Reading a designed interface on the DIT45_03595 protein

The most distinctive feature of this site is a tryptophan exposed on a helix of the target, a broad, greasy, aromatic surface in a neighborhood otherwise rich in charge. The target is the UPF0102 protein DIT45_03595 from Candidatus Acetothermia bacterium, and the binder is a minibinder of 64 residues. Structures and outcomes alike were computed, not measured: each change in binding reports how a structure prediction model judged that variant's interface. Whether any of these designs really binds is unknown.

Target sequence: MNKGHRAGQWGEEIACEYLRNQGYEIVERNWHSRFGEVDIIAREGDTLVFVEVKVRTGSGFGGPEAALTARKRARITATARAYLSRVDADLPVRFDFVALIGEKVKLYRDAFQVEEPCSRGC

Starting binder sequence: QEEEITLKDFLKLVIKMLAEKMKNIKGKDPEEYKRAKKKYKKFKRMYKKYLKSGNPAKFFARLQ

The tryptophan is W10. Around it on the target's helices lie I14, a greasy neighbor, and the acidic residues E13 and E17, with Y18, R20 and N21 further along. Beside the helices runs a strand, K104 to R109, that alternates basic residues with greasy or aromatic ones.

The starting binder met this surface in three places. Its first strand, E2 to I5, ran beside the target strand, with backbone hydrogen bonds from E3 to L107 and from I5 to V105, and salt bridges from E3 to R109 and from E4 to K104. Its first helix set L7, F10 and L11 against target I14. Its second and third helices brought F43, M46, K49, F59 and F60 to the target's W10 and the greasy residues near it. This design was the first template, meaning the version on which the next edit was made.

The first variant carried K39R, on the binder's second helix. It was predicted to be neutral, so the template kept K39. The lysine had formed a salt bridge with target E17 while sitting near the like-charged R20. Arginine kept that salt bridge and also lay against R20. Since both side chains are positively charged, the swap probably preserved the main attraction.

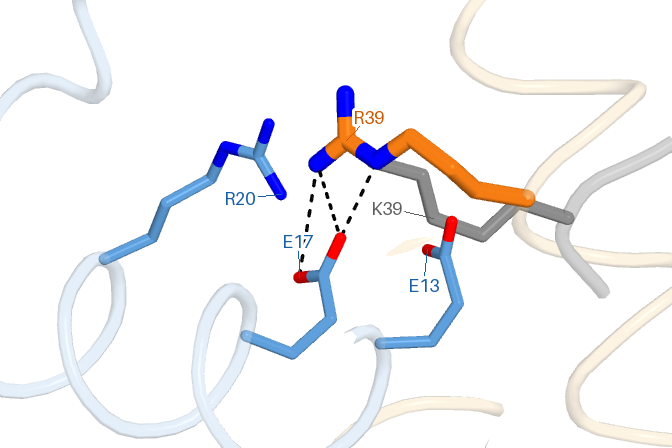
K39R on the binder, with the old side chain in gray, the new one in orange and target residues E13, E17 and R20 in blue. These views use one predicted model apiece and draw its polar contacts as dashes; the discussion ignores those that don't recur across predictions.

The next variant combined L11Y + M17P + F59H, two edits on the first helix and one on the third. It was predicted to destabilize the complex severely, and the template was unchanged. Before the edits, L11 touched target I14, F59 covered W10, and M17 only grazed N21. Afterward the model could not place the binder reliably, so no new contacts can be read. Proline tends to disrupt a helix, which makes M17P a reasonable suspect, but the three edits were never separated.

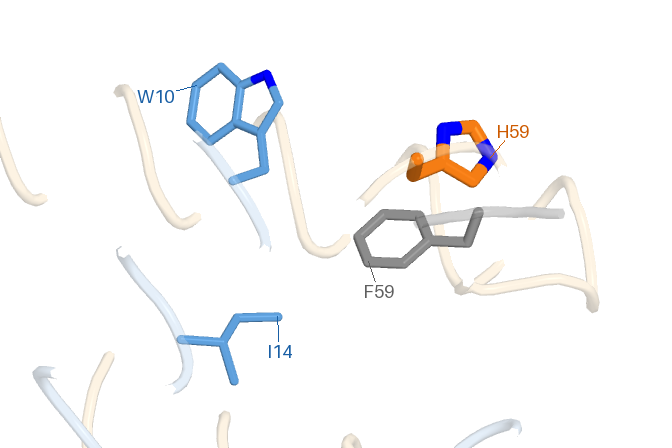
F59H on the binder, shown with target residues W10 and I14.

K42L + A57K came next, one edit on the second helix and one on the third. The predicted effect was strongly positive, and both edits were carried into the template. K42 had rested against target E13 without forming a salt bridge; L42 touched both E13 and W10. At position 57, lysine stayed against target T57, as alanine had. A greasy leucine plausibly suits the tryptophan better than a charged lysine does, though the pair was tested only together, so neither edit can claim the gain.

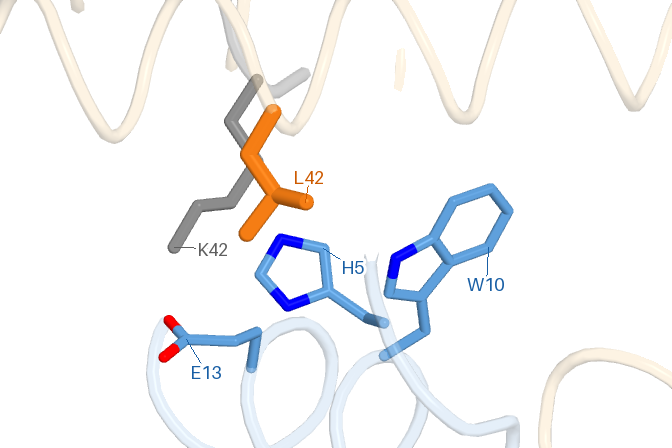
K42L on the binder, shown with target residues H5, W10 and E13.

The following variant was F10H, on the first helix. It was predicted to stabilize the complex, a plain gain, and H10 entered the template. Phenylalanine had lain against target I14, E17, Y18 and N21. Histidine kept contact with E17 and Y18, and its side chain hydrogen-bonded to the backbone of I14 and Y18. A likely reason is that this polar edge of the site rewards a ring that can also hydrogen-bond.

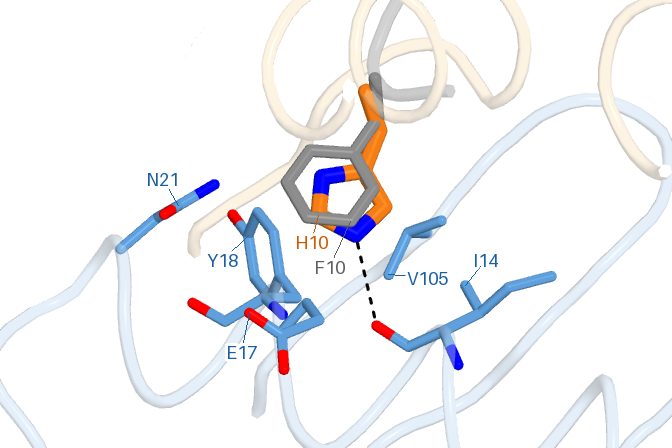
F10H on the binder, shown with target residues I14, E17, Y18, N21 and V105.

L13F + L63W paired an edit on the first helix with one in the loop near the binder's end. This variant was expected to hurt binding, and the template stayed as it was. F13 gained contact with target N21, but M17 lost its own. W63 still touched W10, G11 and I14, yet it gave up V55 and the backbone hydrogen bond that L63 had made with target G8. The larger ring may have fitted poorly, although this variant alone could not say which edit did the harm.

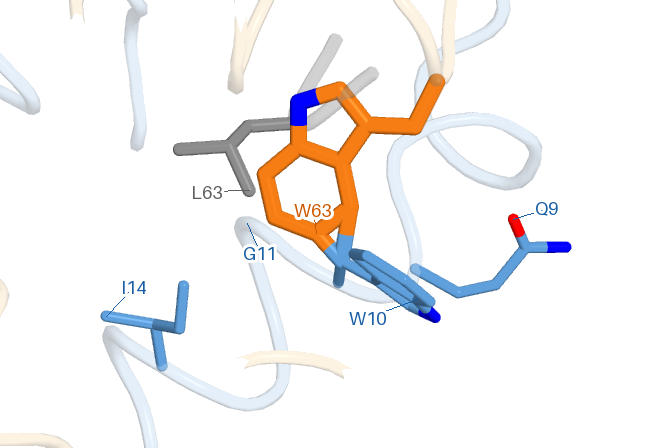
L63W on the binder, with the old binder laid onto the new pose and target residues Q9, W10, G11 and I14 shown.

L63F then tested the loop position by itself. It was predicted to be harmful, again plainly, and L63 remained. Phenylalanine touched target A7 and W10 but lost G11, I14, V55 and the backbone hydrogen bond with G8. Elsewhere, binder Y50 lost its hydrogen bond to target E103. With both larger aromatic residues predicted to do worse here, size is the simplest explanation: leucine seems to fill the space that is available.

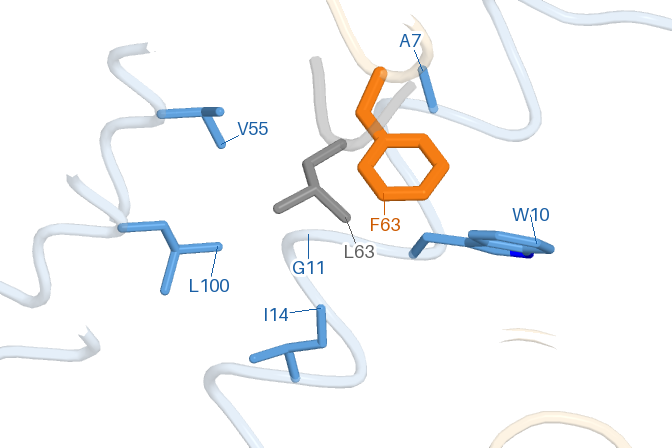
L63F on the binder, shown with target residues A7, W10, G11, I14, V55 and L100.

V14F placed a large ring on the first helix. It was predicted to be highly deleterious, and the template kept V14. The contacts near the edit actually grew, from target E17 alone to I14, E17 and Y18. The losses came on the binder's strand, where E3 no longer shared its backbone hydrogen bond with L107 and E4 lost its salt bridge with K106. The bulk of phenylalanine may have shifted the binder enough to disturb that edge.

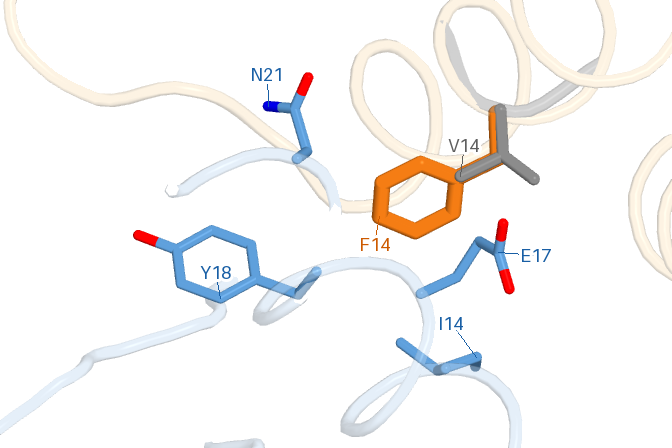
V14F on the binder, shown with target residues I14, E17, Y18 and N21.

H10E + V14A + M46A changed two residues on the first helix and one on the second. The predicted effect was strongly negative, and none of the edits was kept. In the template, H10 hydrogen-bonded to the target's backbone, V14 touched E17, and M46 covered W10 and I14. The variant had no dependable placement, so its contacts are unknown. A glutamate near the target's acidic E17 could repel it, and alanine offers less greasy surface to W10, but the blame cannot be divided.

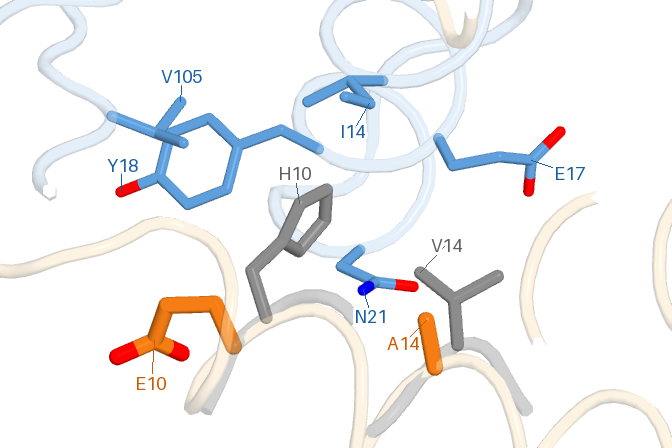
H10E and V14A on the binder, with the variant laid onto the earlier design's pose and target residues I14, E17, Y18, N21 and V105 shown.

Q1P + K39R + N55T touched the strand's start, the second helix and a loop. Together they were predicted to be neutral, and the template did not change. Position 1 only brushed target L107 and R109 with either residue, and position 55 made no lasting contact before or after. R39 preserved the salt bridge with E17. The edits left the main attractions intact, which probably explains the small effect.

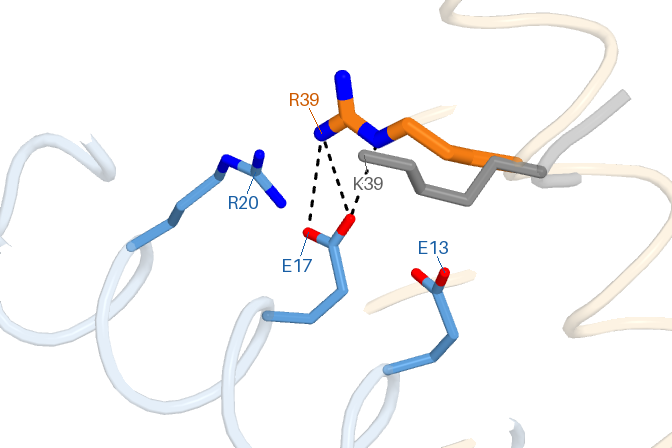
K39R on the binder, shown with target residues E13, E17 and R20.

V14S returned to the first helix with a small polar residue. It was predicted to be harmless but no improvement, so V14 stayed. Valine's contact with target E17 gave way to a hydrogen bond between S14 and N21. One polar contact may have roughly paid for the greasy one that was lost.

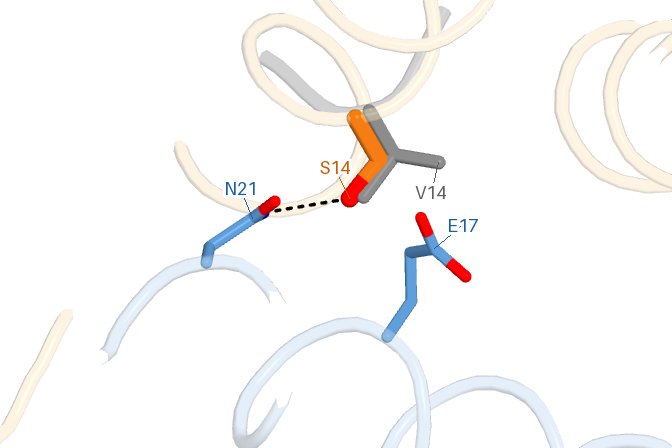
V14S on the binder, shown with target residues E17 and N21.

E4K + V14M reversed a charge on the strand and lengthened a side chain on the first helix. The variant was predicted to destabilize the complex strongly, and the template was retained. E4 had formed salt bridges with target K104 and K106; K4 kept its backbone hydrogen bond to Y18 but faced K104 with a like charge. M14 touched E17, just as valine had. Charge repulsion is a plausible cause, but a contribution from the longer methionine was not ruled out.

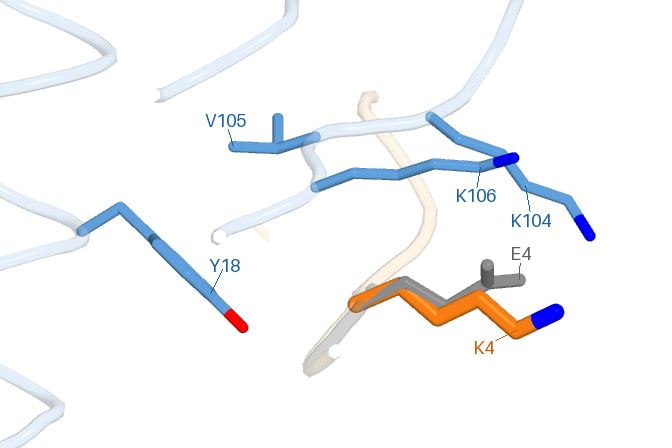
E4K on the binder, shown with target residues Y18, K104, V105 and K106.

E2R + Y50F paired the strand with the second helix. The predicted effect was negligible, and neither edit was adopted. R2 lost the contact E2 had made with target Y108, and F50, lacking tyrosine's hydroxyl, lost the hydrogen bond to E103. Perhaps both contacts lie at the margin of the interface; the contacts alone do not settle why their loss cost so little.

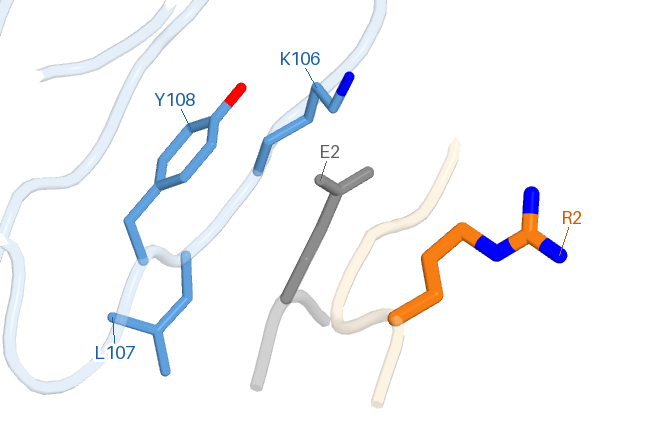
E2R on the binder, shown with target residues K106, L107 and Y108.

K39R was then tried alone on the improved template. It was again predicted to be neutral, and K39 stayed. As before, arginine held the salt bridge with target E17 and gained contact with R20. The shared positive charge remains the likely reason for so little change.

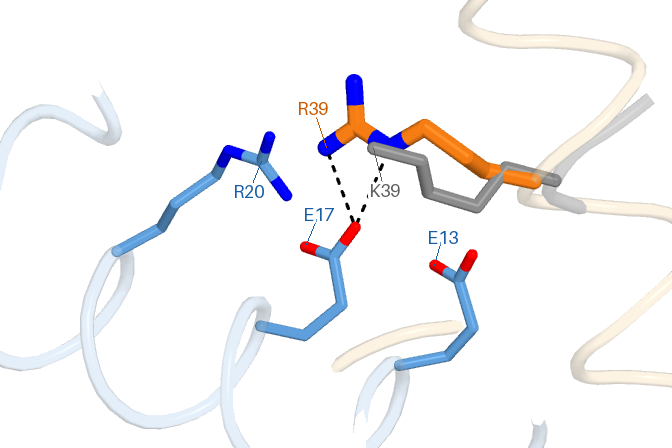
K39R on the binder, shown with target residues E13, E17 and R20.

V14S + K39R + P56A joined two edits on the first and second helices with one on the third. The combination was predicted to be beneficial, a plain gain, and all three entered the template. S14 hydrogen-bonded to target N21, R39 lay against E17 and R20 while keeping its salt bridge, and A56 made a backbone hydrogen bond to E103, which P56 had only skimmed. V14S and K39R had each been neutral alone on this same template, so the gain came either from P56A or from the edits acting together. Losing proline's rigid ring may have helped, but P56A was not tested alone.

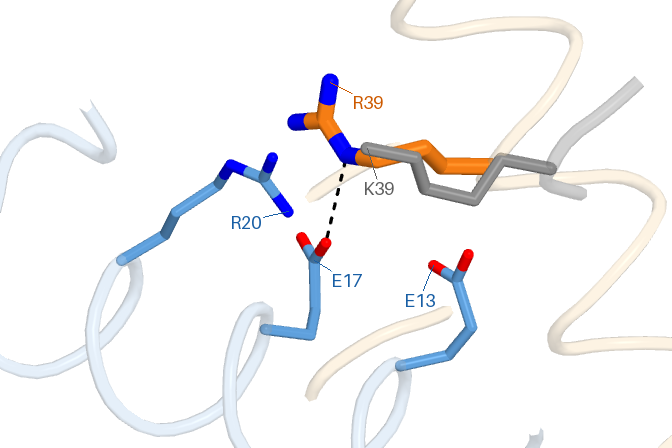
K39R on the binder, shown with target residues E13, E17 and R20.

A56G trimmed that third-helix position further. It was predicted to be neutral, and A56 was kept. Glycine lost the backbone hydrogen bond to target E103 and nearly all contact with it, while L7 regained a contact with the same residue. That compensation may explain the even result, and it warns against crediting the earlier gain to the hydrogen bond alone.

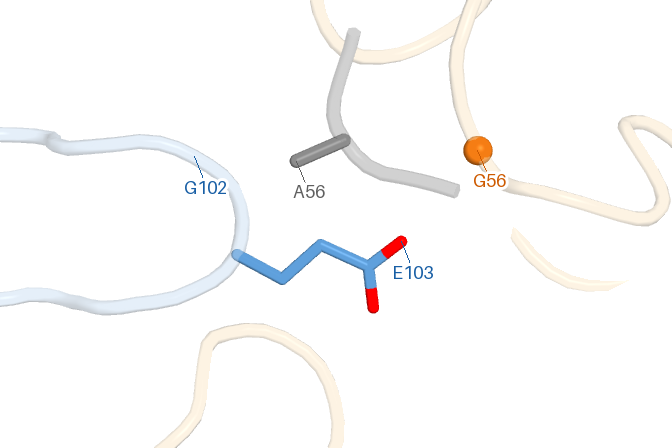
A56G on the binder, shown with target residues G102 and E103.

E2L put a greasy residue on the strand. It, too, was expected to make no real difference, and E2 stayed. Leucine kept the contact with target Y108 and added one with K106. Glutamate, arginine and leucine have thus all appeared here without a clear predicted effect, which suggests a tolerant position.

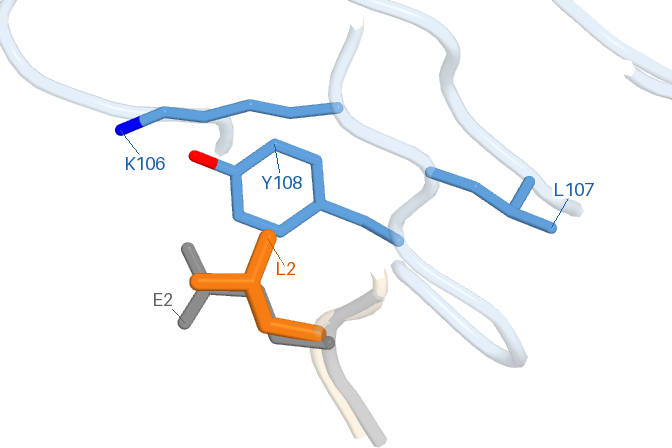
E2L on the binder, shown with target residues K106, L107 and Y108.

The best design overall was therefore the template carrying F10H, V14S, K39R, K42L, P56A and A57K. It was predicted to bind far better than the starting design, with a confidently modelled interface.

Final binder sequence: QEEEITLKDHLKLSIKMLAEKMKNIKGKDPEEYKRAKKRYKLFKRMYKKYLKSGNAKKFFARLQ

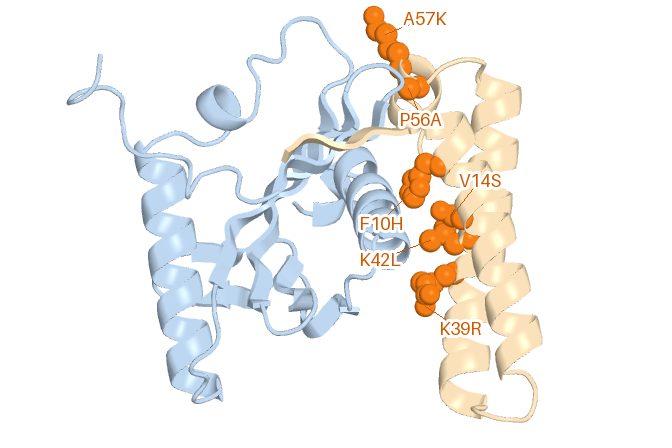
The whole final complex, with the target in pale blue, the binder in pale orange and the side chains that differ from the start as orange spheres.

What this target wants from a binder, as far as the predictions show, is a greasy cover for W10 framed by matched charges. They favor L42, M46, F59 and L63 around the tryptophan, with F60 reaching A7, I14, V55 and L100. Position 63 should stay leucine-sized, since phenylalanine alone was predicted to hurt. Along the strand, backbone pairing by E3 and I5 with L107 and V105 accompanies acidic side chains at 3 and 4 that answer R109, K104 and K106; a positive charge at 4 looks risky, though it was tested only alongside V14M. Position 39 calls for a positive charge facing E17, and lysine and arginine serve about equally. At position 10, histidine is favored over phenylalanine, while glutamate remains doubtful because it failed only in company. Position 14 accepts valine or serine, but phenylalanine is best avoided. At 56, alanine and glycine look equivalent, and the case against proline is suggestive, not isolated. Position 2 appears free to vary.